Biochemist: The target is toxin CcdB from Mesorhizobium: MARYDVFAGRVEGSYLLDVQSDLLDDFKTRVVIPLLPITMTPPPMRKLHPILEINGRKLIMATHLIATVPAKELGESRLNITRHHDDIVAALDMLFQGF

The starting binder is an antibody Fv: VH: EVQLVESGGGLVKPGGSLKLSCTASGFTFSDYLMSWVRQTPEKRLEWVAFITNNGNAKYYPDTVKGRFTISRDNAENTLYLQMSSLKSEDTAIYYCARVDFRMGWYWGLGTTLTVSS VL: DIQMTQSPSSLSASLGGRVTITCKASQDIDGSVAWYQHKPGKGPRLLIHYADILQPGIPSRFSGSGSGRDYSFSISNLEPEDVATYYCLQYDDFPSFGAGTKLELK

Predicted structure:
């Protein structure tokens, strides 16, 4: 597993984004954030809930729903979105630091 | 049914303080981001604060940052807005709002703050 | 801060007609705009978000468009229930609302 790997979510059209550092790759748990379809309501602010374009689809990163899951509960990685690093880090900074 | 009921509004002099409350029912309060939004006498809507479902992150516009504090008590299903250093510009109807990625924002009834000499 | 300049401040239209309301952002907001309907004694109701995405349950006679800094909202086939004040909201950064547009029927 690698940071910014994307896995299938619980709901059709949703995904889970792995935001855990690669230094912690041996942990039995992963820290994930849901990626939700754009057709949901607007986020409170885009910096906290960025809209990420992935394979031609727009998904909302629901940063406030950050959670720890058992690594074995994650299926196969569907793709990796390291190219969205700046938006992902800005959202995590907004969640944890408020800026 | 979902209900948000604000209270604690009133008349306050400039420089004063006041704490607003919002009591929630009809949904699992701790599952939702919550917000305060105000409507000025000119009928403008202004966002005032957000708080995450567990209360760990709070966000404010520059106009109120440092003067207002949003907080929540998930055991009591209650949202708060502590306001200090009040200015005449803070005169408004204050609404408690539930933020939801499925249903949109659900707004309370509002409570009126008047800041006047 | 991102300012939203909403126009017009009020308008009158006939039943069955069409109206268009505009919002201009002080900077590029990349489609991060929502449109709300507000009636007295009720909370605002979300109609459209991300410029042109219609909320479930909202009639298709409501529409939105735009990009960059310039956004539009239209109601076609006006009905009596559409009498309300309409607001744009940007959420590219900390949110801010347009000044509102009061819609009345002739």
């Amino acid at each position: 597993m690698a940071r910014y790997d994307v896995f299938a979510g619980r709901v059709e059209g949703s995904y889970l984004l792995d935001v855990q550092s690669d230094l912690l790759d041996d942990f039995k748990t992963r820290v994930v954030i849901p990626l939700l379809p754009i057709t949901m309501t607007p986020p409170p602010m885009r910096k906290l809930h960025p809209i990420l374009e992935i394979n031609g689809r727009k998904l909302i990163m629901a940063t406030h729903l950050i959670a720890t899951v058992p690594a074995k509960e994650l299926g196969e990685s569907r793709l990796n979105i390291t190219r969205h690093h700046d938006d992902i880090v800005a959202a995590l900074d907004m969640l944890f630091q408020g800026f | 049914e979902v209900q948000l009921v604000e209270s604690g509004g009133g008349l306050v002099k400039p420089g004063g303080s006041l704490k607003l409350s919002c009591t929630a029912s009809g949904f699992t309060f701790s599952d939702y981001l919550m917000s305060w939004v105000r409507q000025t006498p000119e009928k403008r809507l202004e966002w005032v604060a957000f708080i995450t479902n567990n209360g760990n992150a709070k966000y404010y516009p520059d106009t109120v940052k440092g003067r207002f504090t949003i907080s929540r008590d998930n055991a009591e299903n209650t949202l708060y807005l502590q306001m200090s250093s009040l200015k005449s510009e803070d005169t408004a109807i204050y609404y408690c709002a539930r933020v939801d990625f499925r249903m949109g924002w659900y707004w309370g009834l509002g409570t009126t703050l008047t800041v006047s000499s | 801060d991102i300012q939203m300049t909403q126009s017009p401040s009020s308008l009158s239209a006939s039943l069955g007609g069409r109206v268009t309301i505009t919002c201009k952002a002080s900077q590029d907001i990349d489609g991060s705009v929502a449109w709300y309907q507000h009636k007295p004694g009720k909370g605002p109701r979300l109609l459209i978000h991300y410029a042109d995405i219609l909320q479930p349950g909202i009639p298709s006679r409501f529409s939105g468009s735009g990009s960059g800094r310039d956004y539009s909202f239209s109601i076609s086939n006006l009905e009596p229930e559409d009498v309300a004040t309409y607001y744009c909201l940007q959420y590219d950064d900390f949110p801010s609302f347009g000044a509102g547009t009061k819609l009345e029927l002739k």

Where do they meet?

Structural biologist: Mainly along the target's loop from I38 to H49, with further contacts at H64 and the helical residues M94 and L95. All structures and outcomes here are computed predictions, with no assay behind them. Numbering is sequential along each chain. Antibody residues are marked heavy or light, and unmarked ones are the target's.

Biochemist: The first round pairs heavy F101L with light D92Y. What do they replace?

Structural biologist: Heavy F101, in CDR-H3, lies against P43, P44, H49 and H64 and shares a backbone hydrogen bond with T41. Light D92, in CDR-L3, forms a salt bridge with R46. The modelled interface improves, making this the incumbent, the best design so far. The leucine keeps the backbone bond and packs against A62 and H64, while the tyrosine only grazes R46 and K47. With a salt bridge gone, the contacts don't explain the gain.

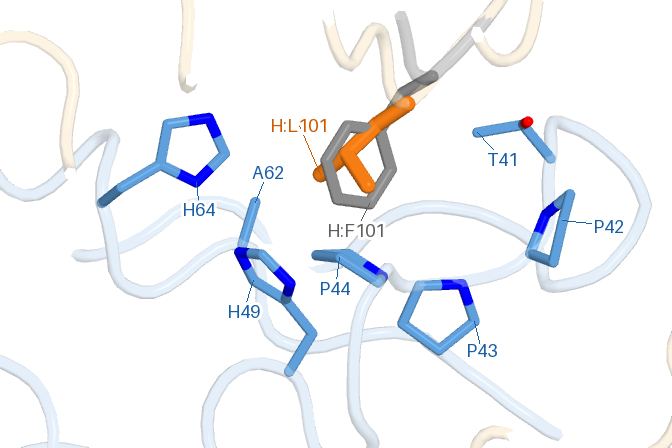
Heavy F101L near T41, P43, P44 and H64, with the old side chain gray, the new one orange and target residues blue. Each close-up shows one of several predicted models, with close polar atoms joined by dashes; some don't hold up in repeat predictions, and the text doesn't count them.

Biochemist: What about heavy A57V and V99L?

Structural biologist: Heavy A57, in CDR-H2, touches L95, and heavy V99, in CDR-H3, touches P44. The pair is predicted to diminish binding and is dropped. The valine adds F96, the leucine stays on P44, and L48 trades heavy Y59 for heavy F50. Nothing there clearly accounts for the decline.

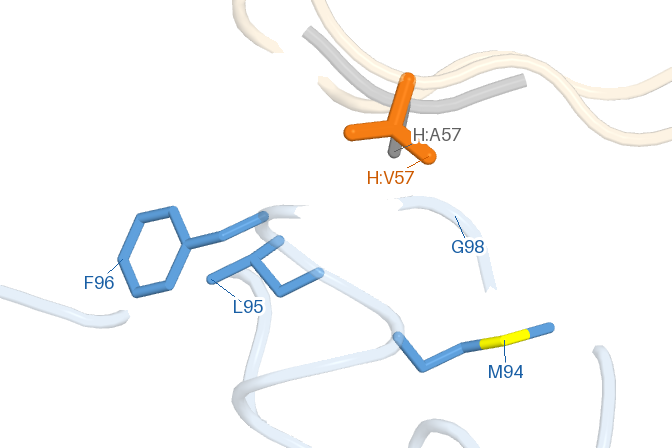
Heavy A57V beside M94, L95 and F96.

Biochemist: Next come heavy T52V and W105F with light I53E and Y92W.

Structural biologist: Heavy T52 brushes L95, and heavy W105 rests on P44. Light I53 covers I38 and T39, and light Y92 skims R46 and K47. The modelled interface deteriorates sharply, and no reliable pose emerges. A charge against greasy I38 may be costly, but any of the four could be responsible.

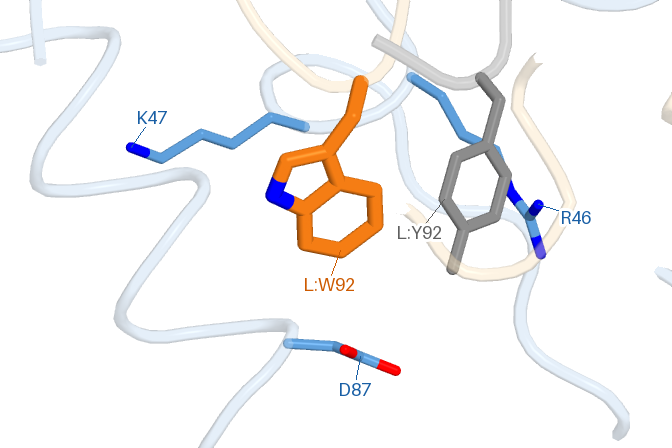
Light Y92W with R46 and K47.

Biochemist: And light D30G, Y92R and P95I?

Structural biologist: Light D30, in CDR-L1, holds R46 through a salt bridge, packing and a backbone hydrogen bond. Light Y92 sits loosely by R46 and K47, and light P95 by P44 and M45. Predicted binding falls steeply, with the antibody's placement uncertain. Removing an acid and adding an arginine beside two basic residues plausibly creates repulsion.

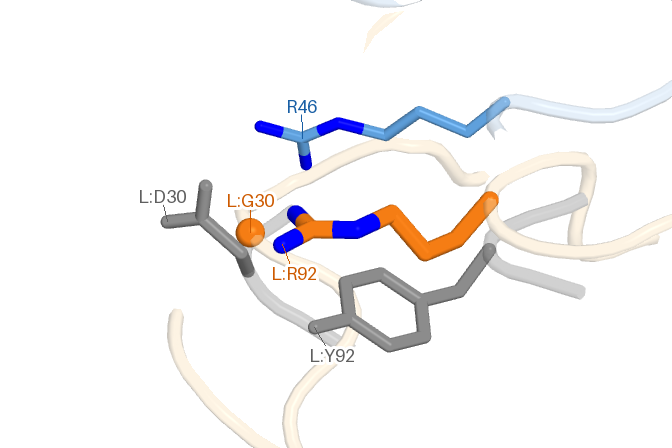
Light Y92R and D30G near R46, overlaid on the incumbent's pose.

Biochemist: How do light I29F and Y50F fare?

Structural biologist: Light I29 hardly reaches R46, while light Y50, in CDR-L2, lies against I38, I51 and K58. The modelled interaction gets much weaker, leaving no trustworthy complex. The tyrosine's hydroxyl may matter near the lysine, or the bulkier light F29 may distort its loop.

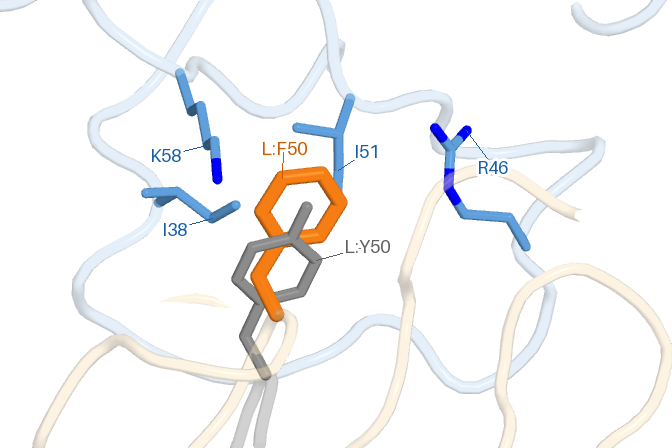
Light Y50F among I38, I51 and K58.

Biochemist: Then heavy N53S with L101Q?

Structural biologist: Heavy N53 just brushes H64. Heavy L101 contacts A62 and H64 and bonds to the T41 backbone. This is predicted to be strongly deleterious, and the pose is unresolved. A polar amide may suit that partly hydrophobic recess poorly, though the serine could contribute.

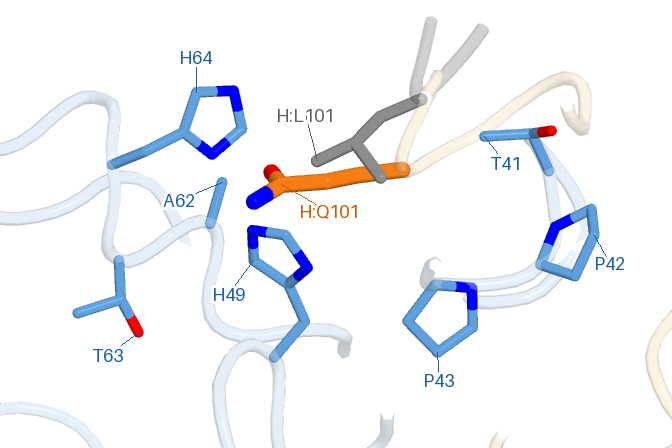
Heavy L101Q near T41, A62 and H64, overlaid on the incumbent's pose.

Biochemist: Suppose CDR-H3 takes heavy L101F, R102E and M103E.

Structural biologist: Heavy L101 sits as before, heavy R102 leans on M40, and heavy M103 grazes T41. The modelled interaction gets weaker, so the incumbent stays. The phenylalanine spreads across L36, P43, P44, H49, I60 and H64, and the glutamates touch what their predecessors did. Broader contact evidently doesn't guarantee a better design, and the cause is unclear.

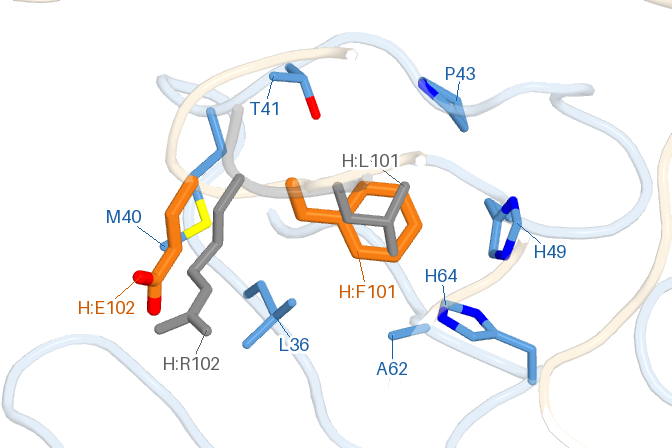
Heavy L101F and R102E with L36, M40, H49 and H64.

Biochemist: What happens with heavy D100S plus light Y92F and P95V?

Structural biologist: Heavy D100 makes a backbone hydrogen bond to T41. Light Y92 is marginally in touch with R46 and K47, as is light P95 with P44 and M45. The modelled interface deteriorates badly, and no dependable pose remains. A serine could keep a backbone bond, so the old contacts offer little explanation.

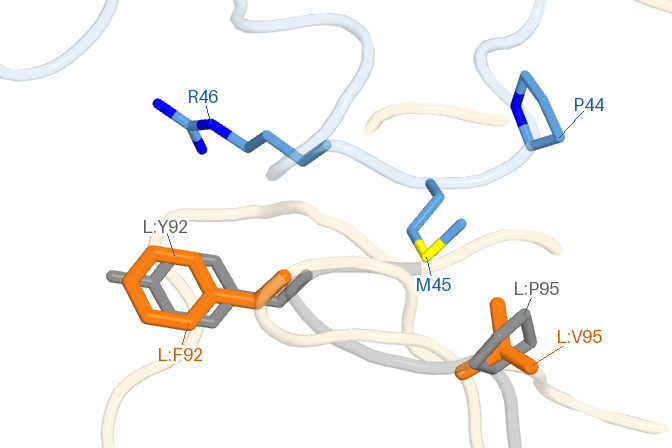
Light Y92F and P95V near P44, M45 and R46.

Biochemist: Now heavy L33T, F50I and G104N, with light Y91L.

Structural biologist: Heavy L33 meets H64, heavy F50 meets P44, and heavy G104 skims T41. Light Y91 covers P42 and P43 and pairs its backbone with that of R46. The set is predicted to diminish binding greatly, with no settled arrangement. Aromatic rings pack well against prolines, so losing both rings is a plausible cause.

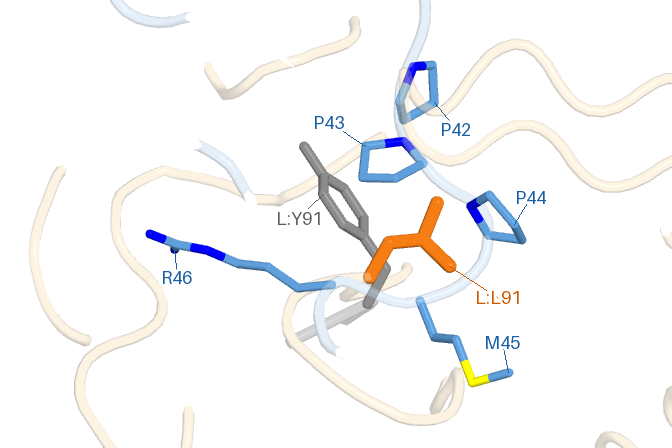
Light Y91L by P42, P43 and R46, overlaid on the incumbent's pose.

Biochemist: And heavy T52V, V99Y and R102E, with light P95L?

Structural biologist: Heavy T52 brushes L95, heavy V99 touches P44, heavy R102 leans on M40, and light P95 grazes P44 and M45. The modelled interaction gets much stronger, and all four join the incumbent. Heavy Y99 hydrogen-bonds to the P42 backbone and packs against P43, P44, H49 and H64. Heavy V52 settles on L95 and light L95 on M45, while heavy E102 only skims M40 and P42.

Around them, heavy L33 gains P44 and L48, and heavy W47 gains M45. Heavy F50 leaves P44, and heavy Y59 leaves M45 and L48. The tyrosine, offering both a ring and a hydroxyl, looks important, but no variant isolates it. Heavy T52V and R102E both appear in earlier losing sets, so a set's result needn't apply to each member.

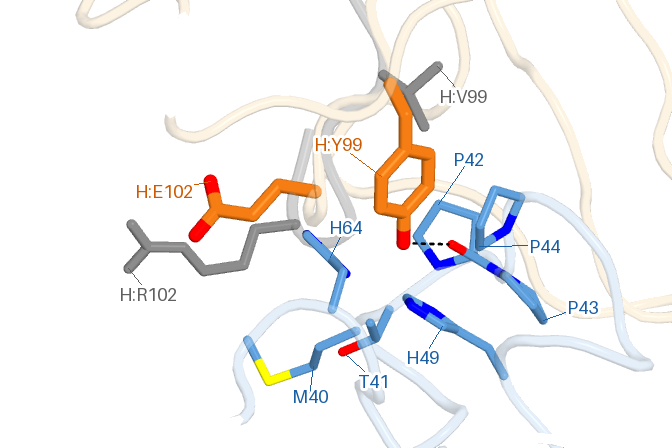
Heavy V99Y and R102E with M40, P42, P43, P44, H49 and H64.

Biochemist: What of heavy N54V and G104Q with light F94L?

Structural biologist: Heavy N54 has no stable contact, heavy G104 now brushes P42, and light F94 touches M45 and M94. These are predicted to boost binding and are carried forward. Heavy Q104 packs against P42 and hydrogen-bonds to the P43 backbone, light L94 keeps only M45, and heavy V54 stays clear. Hydrogen bonds also appear from heavy N56 to the F96 backbone and from light Y50 to K58. The glutamine may help by satisfying a backbone carbonyl in a proline stretch short of donors.

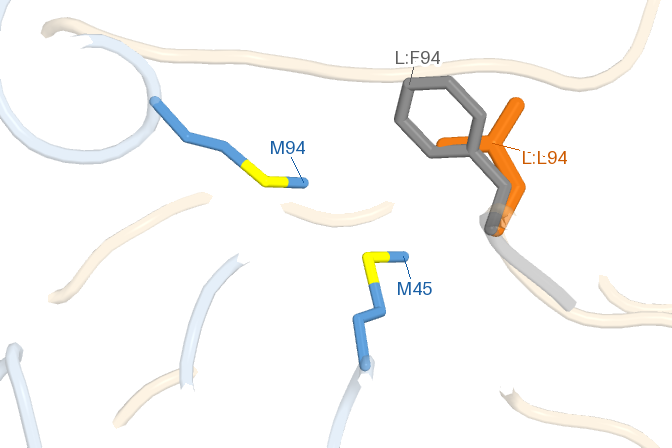
Light F94L beside M45 and M94.

Biochemist: In CDR-H2, what do heavy F50W and Y59F do?

Structural biologist: Heavy F50 now rests on M45 and L48. Heavy Y59 packs against M94 and hydrogen-bonds to its backbone. The modelled interface deteriorates markedly. The tryptophan touches P44 and M45, and the phenylalanine touches M45 and M94 but has no hydroxyl for the bond. Heavy L33 loses L48, heavy W47 loses M45, and heavy N53 loses a bond to the H64 backbone, suggesting that the larger ring displaces its neighbours.

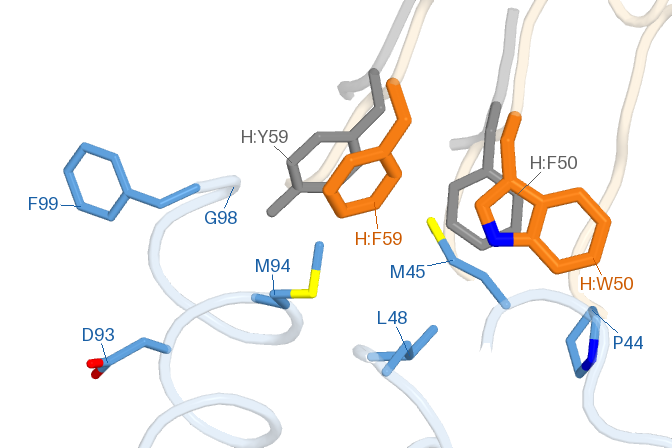
Heavy Y59F and F50W around P44, M45, L48 and M94.

Biochemist: And heavy Y59F alongside heavy V52A and Y99G?

Structural biologist: Heavy Y59 holds M94, heavy V52 touches L95, and heavy Y99 spans P42 to P44, H49 and H64. Together they are predicted to be highly deleterious. The alanine and glycine make no lasting contact, and the phenylalanine again packs without bonding. Heavy L101 picks up H64, but heavy N53 and N56 lose bonds to H64 and F96, and heavy Q104 stops packing against P42. Emptying the space beside the prolines probably loosens the surrounding interface.

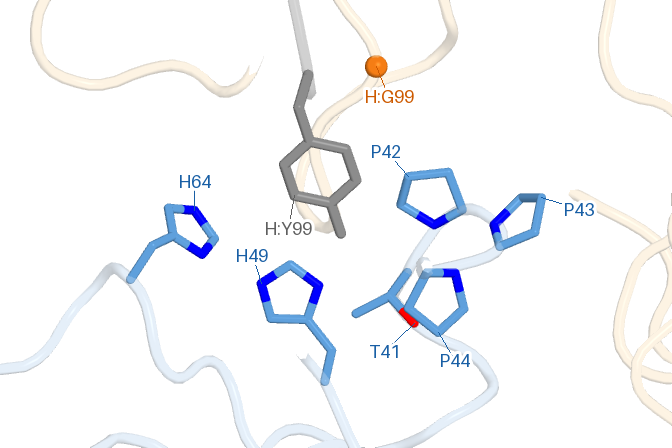
Heavy Y99G with P42, P43, P44, H49 and H64.

Biochemist: How about heavy A57T and L101Y with light Y50W?

Structural biologist: Heavy A57 grazes M94, L95 and G98. Heavy L101 now nestles against L36, T41 and L65. Light Y50 contacts I38 and I51 and bonds to K58. The modelled interaction gets far weaker, and no credible pose is found. All three side chains grow, so crowding is possible, and tryptophan lacks the hydroxyl suited to K58.

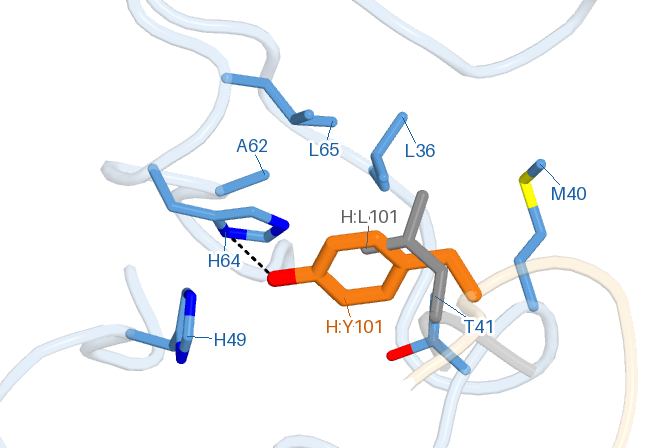
Heavy L101Y near L36, T41 and L65.

Biochemist: Take heavy V52I, Y99L and L101Q with light Y50D.

Structural biologist: Heavy V52 meets L95, heavy Y99 lines the prolines and histidines, heavy L101 sits by L36 and L65, and light Y50 spans I38, I51 and K58. Predicted binding drops heavily, with no convincing placement. Aspartate might attract K58, but losing both tyrosines and putting polar groups against hydrophobic residues probably costs more.

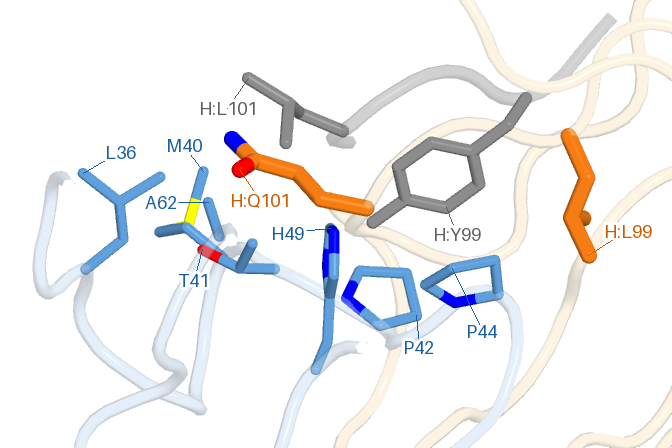
Heavy L101Q and Y99L near L36, P42, P44 and H49, overlaid on the incumbent's pose.

Biochemist: What if heavy V52T, Y99V, L101F and Q104G restore the starting residues?

Structural biologist: Heavy V52, Y99 and L101 sit as just described, and heavy Q104 grips P42 and P43. The modelled interface deteriorates greatly. The threonine and glycine only graze L95 and T41, and the valine keeps just P44. The phenylalanine reaches L36, T41, P44, H49, A62 and H64. Heavy F50 regains P44 and heavy Y59 regains M45, while heavy L33 and W47 lose their added contacts. A ring at heavy 101 apparently cannot replace the bonds from heavy Y99 and Q104.

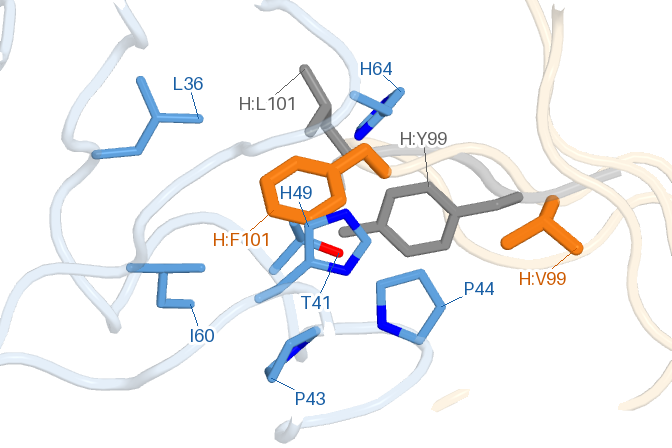
Heavy L101F and Y99V with L36, T41, P44, H49 and H64.

Biochemist: Which design comes out best?

Structural biologist: The incumbent from round eleven, with heavy T52V, N54V, V99Y, F101L, R102E and G104Q and light D92Y, F94L and P95L. Its modelled interface is confidently placed and much improved over the start.

Its sequence is: VH: EVQLVESGGGLVKPGGSLKLSCTASGFTFSDYLMSWVRQTPEKRLEWVAFIVNVGNAKYYPDTVKGRFTISRDNAENTLYLQMSSLKSEDTAIYYCARYDLEMQWYWGLGTTLTVSS VL: DIQMTQSPSSLSASLGGRVTITCKASQDIDGSVAWYQHKPGKGPRLLIHYADILQPGIPSRFSGSGSGRDYSFSISNLEPEDVATYYCLQYYDLLSFGAGTKLELK

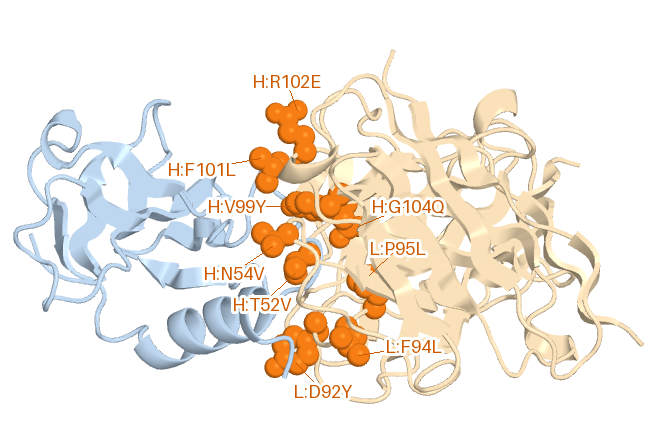
The whole final complex, target pale blue and binder pale orange, with side chains that differ from the start as orange spheres.

Biochemist: So what does this target want?

Structural biologist: The predictions favor surrounding P42 to P44 with rings and hydrogen-bond donors: heavy Y99, Q104 and W105, and light Y91. They favor hydrophobic packing from heavy L101 by L36 and L65, heavy F50 and light L94 and L95 around M45, and heavy V52 on the target's L95. Polar anchors complete the site, with light D30 at R46, light Y50 at K58 and heavy Y59 at the M94 backbone.

They disfavor sets that remove those tyrosines, put glutamine or an aromatic at heavy 101, enlarge heavy F50, or swap acid for base near R46. Since every round combines mutations, each single-position preference remains an inference.